Designing a nanobody against malonate decarboxylase subunit delta

A serine in a loop of the target sits at the heart of this binding site, with a glutamate on the strand just before it and a pair of prolines just beyond. The target is the delta subunit of malonate decarboxylase from Acidocella, and the binder is a nanobody of 116 residues. Every structure and every effect on binding here is computed, a reasonable guess that no experiment has checked.

Target sequence: MEQFQIRIEPARPAPGGRRLASLGVNASGNLELLVERSLPPGEAVFDIATAATGFRDLWEAVISDLCARLPVGGLHFSINDGGARPDVVGLRLMQGAALMEQPA

Starting nanobody: EVQLVESGGGLVQAGGSLRLSCAASGSLSDDYSEGWYRQAPGKQRVVVASILLTGRTIYSNSVKGRFTISRDNAKNTVYLQMNSLKPEDTAVYYCWLKDDYNNFYWGQGTQVTVSS

Predicted complex (target, then binder):
């Protein structure tokens, strides 16, 4: 198990009003995600707990790519990863961001 | 509206400690997140400590293990205990609060200066 934090600043403020969203499954090769609108609007933070060690650079690449395409400022992502592949990671993070775009 | 007033800043030698306070007043929503950011002259602001909506505390890597954020709900006050201070911690420290309606508030700031 490895734990680390990736901070993105500046980040464009995430639209919508939803305060909390959770998603994910207990199946191996997947991840559990909690997103909350808890941070100042110009910053996004990703706290990752992962079963796969040595992949910080990959997480940074996936998250950097997401934040270049989506406004996630103000959101905190709490991630519990069971060893998901990069495409699954990207999909789950995009799904979480999309849920937060819903009205309050 | 919410008003935030910081206090507790000052001059301290490297290795020393300070405790910042931020008193919140006005119409607070039932749930809110809050924290501290700092800004040194000519630099970007940096969020250093946060209490999330879930109550979880998070810290930037530069202060983790040295700073502790805490809340006294009876006084509507958030604290930042700063230990093992370094010259690079020198900045104006602002508390911030984000309410149920996504309104973002911050105070006027308190200067912290750490001499070597």
């Amino acid at each position: 198990m490895e734990q680390f934090q990736i901070r993105i600043e500046p980040a464009r403020p995430a639209p919508g009003g939803r305060r909390l969203a959770s998603l994910g499954v207990n199946a191996s090769g997947n991840l559990e995600l909690l997103v909350e609108r808890s941070l100042p609007p110009g910053e996004a933070v990703f706290d990752i707990a992962t079963a796969a060690t040595g992949f910080r650079d990959l997480w940074e690449a996936v998250i950097s790519d997401l934040c270049a395409r989506l406004p996630v400022g103000g959101l905190h992502f709490s991630i519990n990863d069971g060893g998901a592949r990069p495409d699954v990671v990207g999909l789950r993070l995009m799904q979480g961001a999309a849920l937060m775009e819903q009205p309050a | 509206e919410v008003q935030l007033v910081e206090s507790g800043g000052g001059l301290v030698q490297a290795g020393g400690s300070l405790r910042l306070s931020c008193a919140a007043s006005g119409s607070l929503s039932d749930d809110y997140s809050e924290g501290w950011y700092r800004q040194a002259p000519g630099k970007q602001r940096v969020v250093v400590a946060s209490i999330l909506l879930t109550g979880r505390t998070i810290y930037s890597n530069s202060v983790k293990g040295r700073f502790t954020i805490s809340r006294d709900n009876a006084k509507n006050t958030v604290y930042l205990q700063m230990n093992s201070l370094k010259p690079e911690d020198t900045a104006v420290y602002y508390c911030w609060l984000k309410d149920d309606y996504n309104n973002f508030y911050w105070g006027q700031g308190t200067q912290v200066t750490v001499s070597s």

Numbering runs sequentially along each chain and follows no antibody scheme. CDR1, CDR2 and CDR3 are the nanobody's binding loops, and the rest is its framework. Edits are always to the binder, and each design is compared with the current lead, which at first is the starting nanobody.

1. In CDR1, Ser33 lies against target Ser38 and hydrogen-bonds to its backbone. Thr54 in CDR2 hydrogen-bonds to target Glu36, and Asp100 in CDR3 forms a salt bridge with target Arg19. With Ser33→Asp, Thr54→Met and Asp100→Asn, is predicted binding tighter, looser or the same? Much looser, and no reliable pose emerges. Methionine lacks threonine's hydroxyl, asparagine lacks the charge for a salt bridge, and aspartate may crowd the serine's spot. Any of these could be responsible.

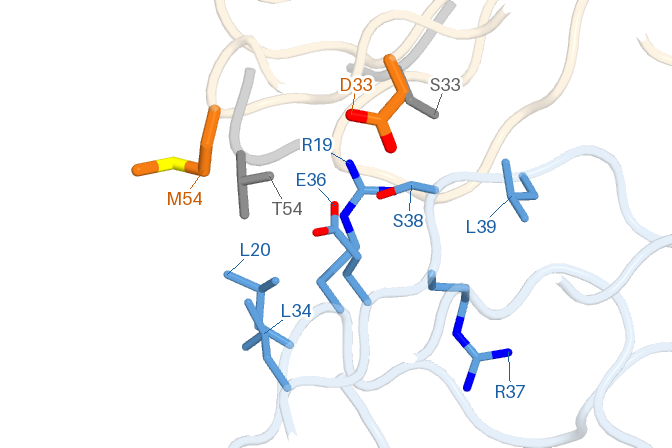
Thr54→Met and Ser33→Asp are overlaid on the earlier pose near target Glu36 and Ser38, with old side chains gray, new ones orange and target residues blue. These views use one predicted model apiece and draw its polar contacts as dashes; some don't hold up in repeat predictions, and the text doesn't count them.

2. Leu52 in CDR2 nestles among target Glu36, Ser38 and His76, while Trp96 in CDR3 rests on target Pro40. In what direction, if any, would Leu52→Lys and Trp96→Phe move predicted binding? Sharply downward, leaving the binder's placement uncertain. Lysine might seem a partner for Glu36, but burying its charge could be costly, and phenylalanine offers the proline a smaller ring.

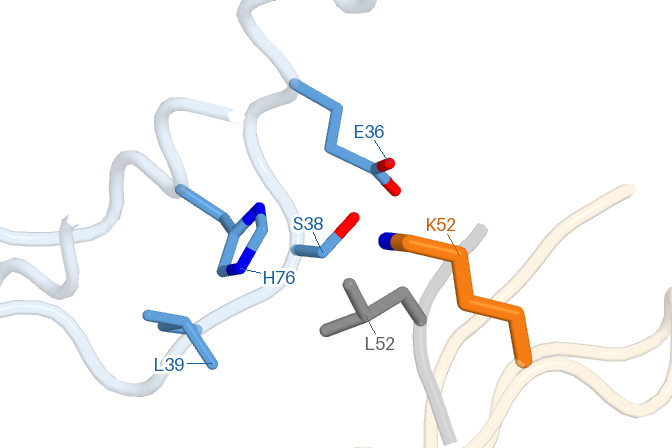
Leu52→Lys is overlaid on the earlier pose beside target Glu36, Ser38 and His76.

3. Arg56 in CDR2 makes a salt bridge with target Asp47 and a hydrogen bond to target Ser78. Nearby, Tyr59 only grazes target Gln5 and Arg7. How would binding shift with Arg56→Ser and Tyr59→Asn? It is predicted to weaken greatly, with no dependable pose. Serine has neither arginine's reach nor its charge, making it the likelier cause, though the edits are not tested apart.

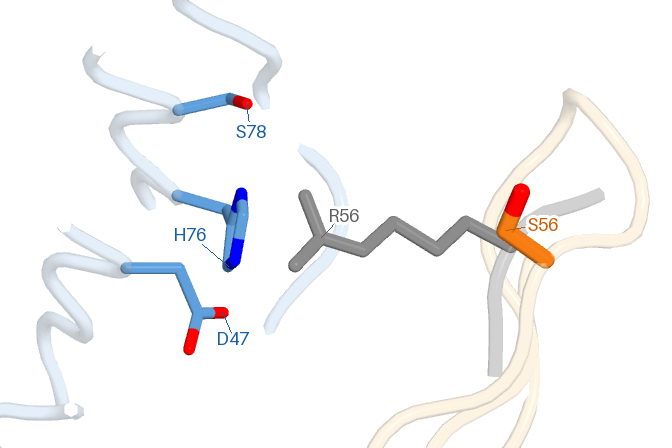
Arg56→Ser is overlaid on the earlier pose near target Asp47 and Ser78.

4. Leu53 in CDR2 leans on target Arg19 and Ser38, and its backbone hydrogen-bonds to target Glu36 and Ser38. Does Leu53→Ile make predicted binding tighter, looser or the same? Far looser, and the complex can no longer be placed with confidence. Isoleucine branches closer to the backbone than leucine, but the contacts do not explain so large an effect.

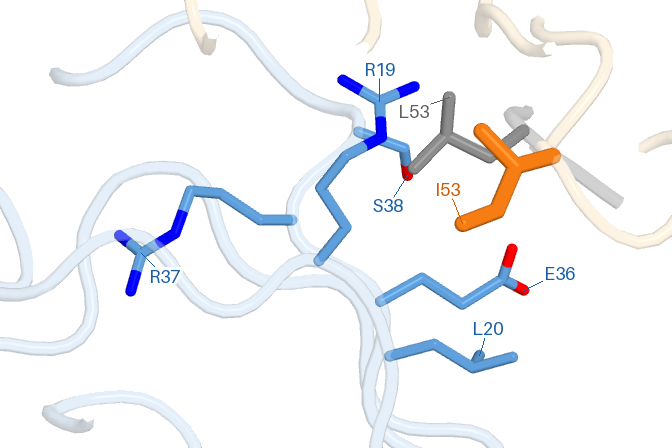
Leu53→Ile is shown with target Arg19, Glu36 and Ser38.

5. Which way, if any, would Leu53→Tyr move predicted binding, at this same spot against target Arg19 and Ser38? Steeply downward, without a trustworthy pose. An aromatic ring can stack on arginine, but here it may be too bulky to let the binder's backbone stay close to the target.

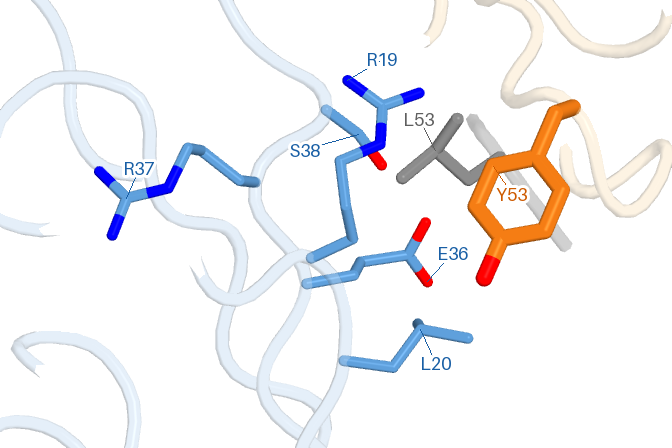
Leu53→Tyr is overlaid on the earlier pose beside target Arg19, Leu20 and Ser38.

6. Leu52 sits against target Glu36, Ser38 and His76, and Ile58, also in CDR2, brushes a patch that includes target Val45 and Asp47. How would binding respond to Leu52→Asn and Ile58→Asp? It is expected to weaken greatly, and no clear pose appears. Both edits swap a hydrophobic side chain for a polar one, and the new aspartate may also repel Asp47.

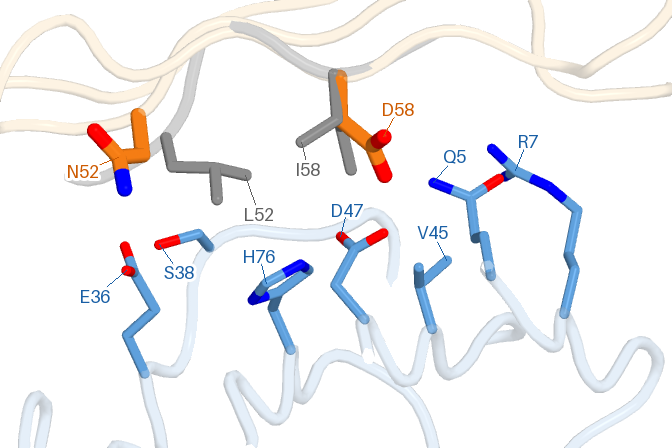
Ile58→Asp and Leu52→Asn are overlaid on the earlier pose near target Glu36, Val45, Asp47 and His76.

7. Ser50 in CDR2 just reaches target Leu39, while Leu53 lies on target Arg19 and Ser38. What is the predicted verdict on Ser50→Phe with Leu53→Ile: tighter, looser or the same? Much looser, with the pose unresolved. Phenylalanine may be too large for the gap, but Leu53→Ile alone already loses heavily, so this says little about position 50.

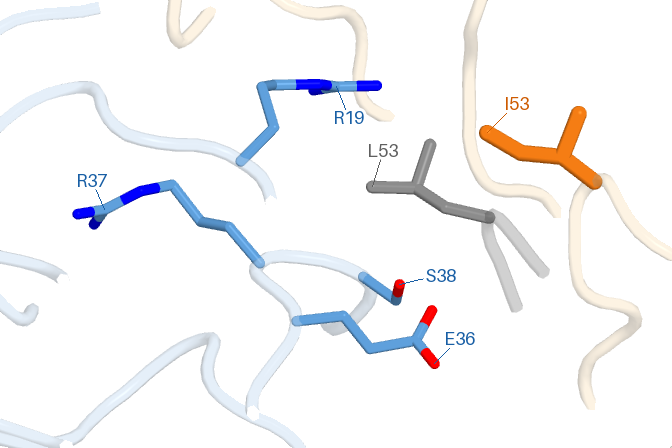
Leu53→Ile is overlaid on the earlier pose near target Arg19, Glu36 and Ser38.

8. Tyr32 in CDR1 has no lasting contact with the target, whereas Trp96 covers target Pro40. In what direction, if any, would Tyr32→Glu and Trp96→Leu take predicted binding? Far downward, with no convincing pose. Proline stacks well on aromatic rings, which leucine cannot supply, though the tyrosine may also matter by shaping its own loop.

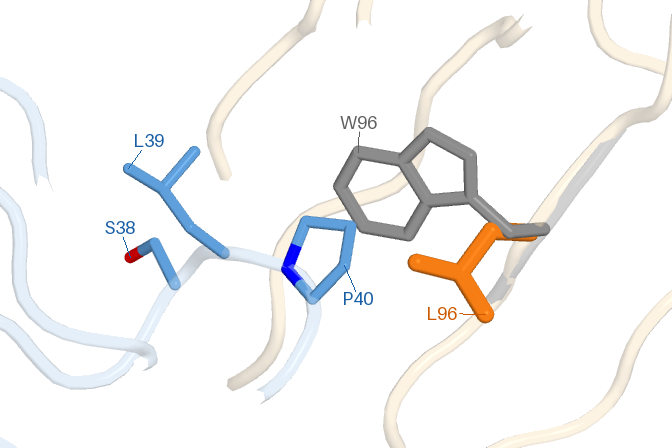
Trp96→Leu is overlaid on the earlier pose beside target Ser38, Leu39 and Pro40.

9. Phe104 in CDR3 lies across target Pro40 and Pro41. How would binding shift if the binder took on Phe104→Tyr? It is predicted to weaken. The tyrosine still rests on both prolines, so the contacts do not account for the loss. Its added hydroxyl may simply find no useful partner.

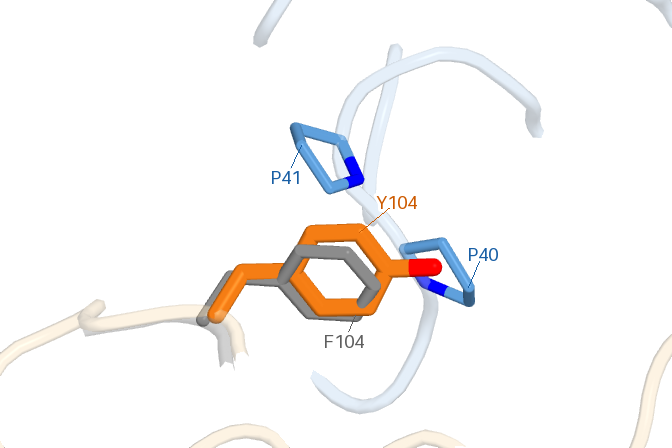
Phe104→Tyr is shown against target Pro40 and Pro41.

10. Tyr32 stays off the target, Arg56 pairs with target Asp47 and Ser78, and Ile58 skims target Val45 and its neighbours. Do Tyr32→Ser, Arg56→Gly and Ile58→Tyr give tighter, looser or the same predicted binding? Far looser, and the binder finds no definite position. Glycine removes the salt bridge and makes the loop more flexible, a plausible cause that cannot be separated from the other edits.

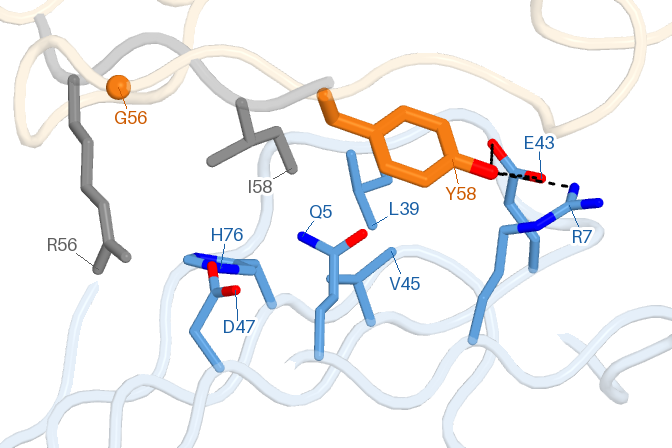
Ile58→Tyr and Arg56→Gly are shown with target Val45, Asp47 and His76.

11. Asp31 in CDR1 lightly touches target Arg19, and Leu52 fills the space by target Glu36, Ser38 and His76. Where would Asp31→Met and Leu52→Val send predicted binding, if anywhere? Sharply downward, with no reliable pose. Valine is hydrophobic but perhaps too short to fill that space, and methionine removes a negative charge near the arginine.

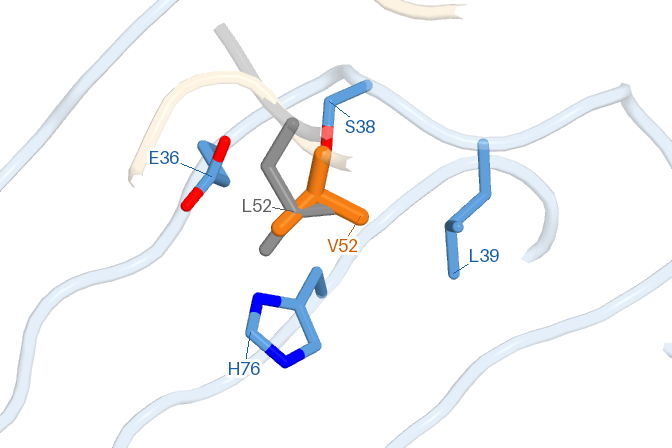
Leu52→Val is shown beside target Glu36, Ser38 and His76.

12. Leu53 contacts target Arg19, Glu36 and Ser38, and Phe104 covers target Pro40 and Pro41. How would binding change with Leu53→Ile and Phe104→Asp together? It is predicted to strengthen, and this design becomes the current lead. Ile53 keeps the leucine's contacts, while Asp104 hardly meets the prolines. The binder's Asp31 gains a backbone hydrogen bond to target Arg19, and its framework Tyr37 now touches and hydrogen-bonds to target Glu43. Meanwhile binder Val47 leaves target Pro40 and Glu43, and binder Lys98 loses its bond to the backbone of target Leu39. Since Leu53→Ile alone loses, Asp104 makes the difference in this pairing, perhaps because dropping the ring lets the binder settle differently.

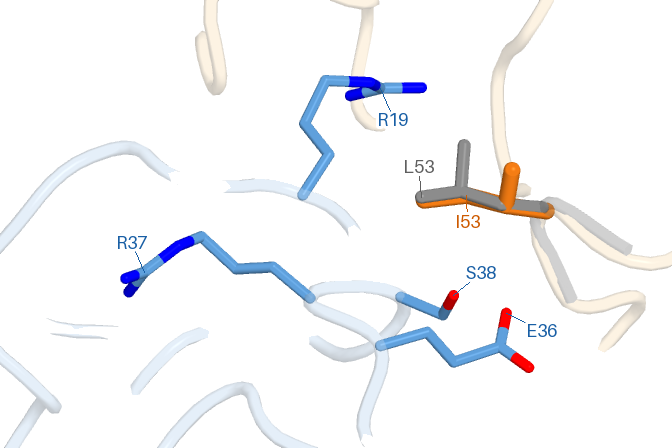
Leu53→Ile is shown with target Arg19, Glu36, Arg37 and Ser38.

13. Ser50 makes only glancing contact with target Leu39. With Ser50→Asn added, is predicted binding tighter, looser or the same? Tighter, and the edit joins Ile53 and Asp104 in the current lead. Asn50 now presses against Leu39. Its somewhat longer side chain probably fills a small gap, showing how a polar residue can help through shape.

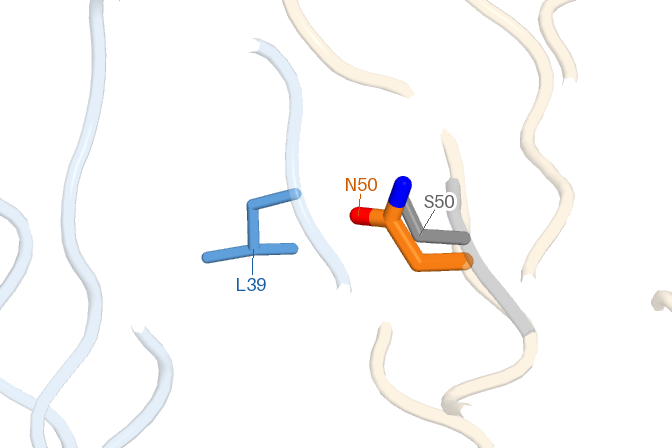
Ser50→Asn is shown next to target Leu39.

14. In the current lead, the backbone of Asp99 in CDR3 hydrogen-bonds to target Arg19. In what direction, if any, would Asp99→Leu move predicted binding? Steeply downward. Leu99 scarcely reaches Arg19. Binder Tyr101 gains contact with target Gly17, but binder Asn102 loses its hydrogen bond to that glycine's backbone, and Ile53 comes off Arg19. The aspartate may hold the loop in shape or attract the arginine, so even a backbone contact can depend on the side chain.

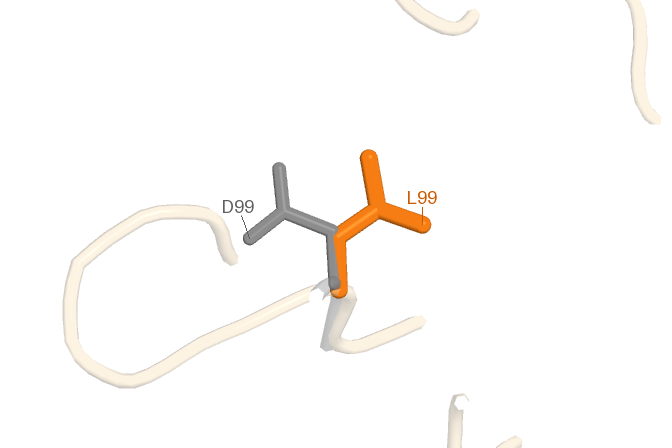
Asp99→Leu is shown with no target residue close enough to draw.

15. Asp30 and Glu34 in CDR1 and Tyr101 in CDR3 all lack a stable contact with the target. How would binding shift with Asp30→Ser, Glu34→Thr and Tyr101→Ser? It is expected to strengthen, and all three edits pass into the current lead. None of the new residues holds the target either, but binder Asp31 now forms a salt bridge with target Arg19. Removing nearby charges or bulk may let it turn toward the arginine, though no single edit can take the credit.

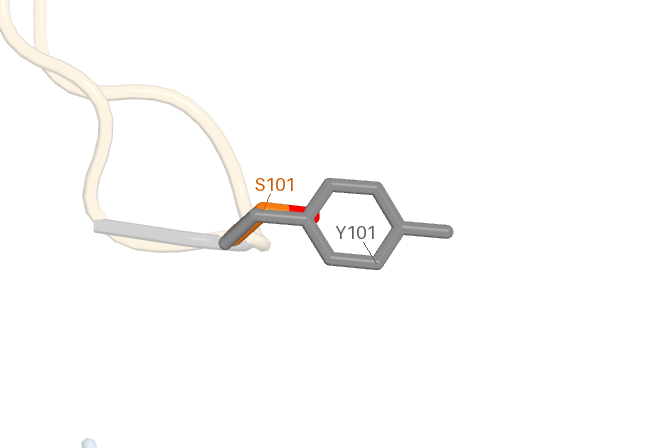
Tyr101→Ser is shown with no target residue near enough to draw.

16. Ile53 now rests on target Arg19 and Leu20, with backbone hydrogen bonds to target Glu36 and Ser38. Is predicted binding tighter, looser or the same with Ile53→Thr? Much looser. Thr53 instead hydrogen-bonds to target Asp87, outside the original site. Binder Arg56 loses target Ser78, and binder Trp96 loses target Ser38. The binder appears to have shifted, perhaps because threonine keeps isoleucine's branching but offers too little hydrophobic surface.

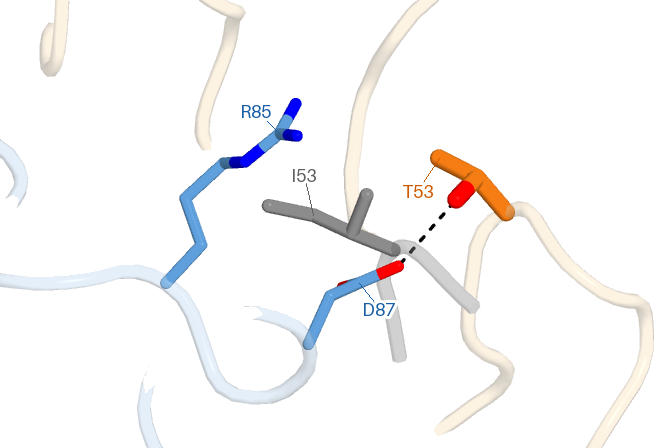
Ile53→Thr is shown near target Arg85 and Asp87, with the old binder overlaid on the new pose.

17. Arg56 engages target Asp47 and Ser78, Trp96 lies along target Ser38, Leu39 and Pro40, and Asp100 now only brushes target Arg19. Which way, if any, would Arg56→Lys, Trp96→Leu and Asp100→Val move predicted binding? Far downward, with no credible pose. Lysine keeps the charge but lacks arginine's flat, forked hydrogen-bonding tip, leucine covers less than tryptophan, and valine removes an acid near Arg19. Their shares of the loss are unknown.

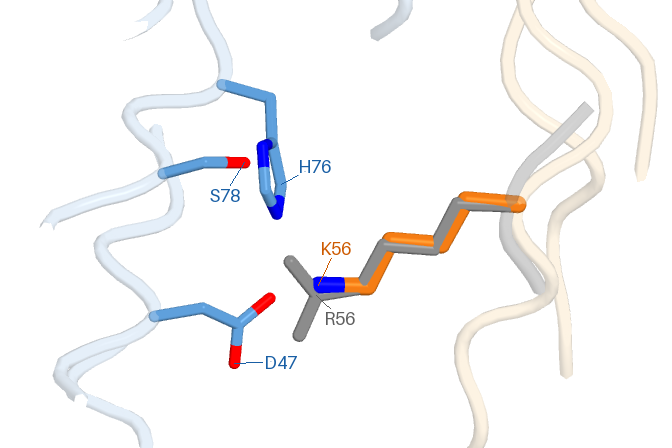
Arg56→Lys is overlaid on the earlier pose near target Asp47, His76 and Ser78.

The best overall is design 15, which carries Asp30→Ser, Glu34→Thr, Ser50→Asn, Leu53→Ile, Tyr101→Ser and Phe104→Asp. It is predicted to bind far better than the starting nanobody, and its interface is modelled with confidence.

Final nanobody: EVQLVESGGGLVQAGGSLRLSCAASGSLSSDYSTGWYRQAPGKQRVVVANILITGRTIYSNSVKGRFTISRDNAKNTVYLQMNSLKPEDTAVYYCWLKDDSNNDYWGQGTQVTVSS

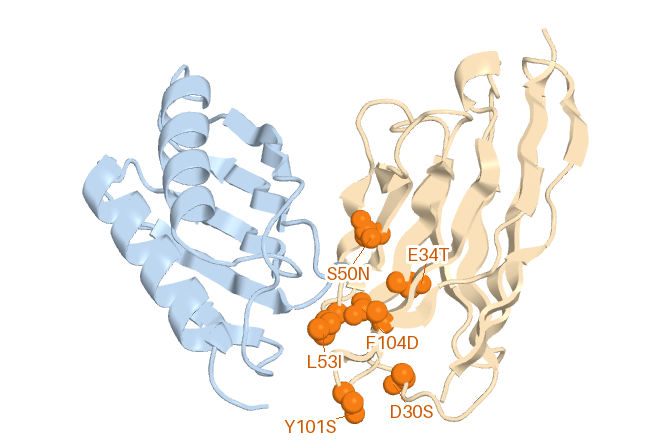
The final complex has the target in pale blue and the binder in pale orange, with side chains that differ from the start as orange spheres.

What does this target want from a binder? The predictions favor a CDR2 held close to target Glu36 and Ser38, with leucine at binder position 52, a medium-sized hydrophobic side chain at 53 and threonine's hydroxyl at 54. Binder Ser33 adds a hydrogen bond to the backbone of Ser38. They also favor arginine at 56 for target Asp47 and Ser78, tryptophan at 96 over target Pro40, and asparagine at 50 against target Leu39. Binder Asp31 supplies the acid for target Arg19, and framework Tyr37 bonds to target Glu43. The support for keeping binder positions 31, 33, 52, 54, 56 and 96 is less direct, since each is changed only alongside other edits.

The predictions argue against tyrosine or threonine at binder position 53, leucine at 99 and tyrosine at 104. They also argue against judging an edit without its neighbours: isoleucine at 53 is favored here only when aspartate at 104 comes with it.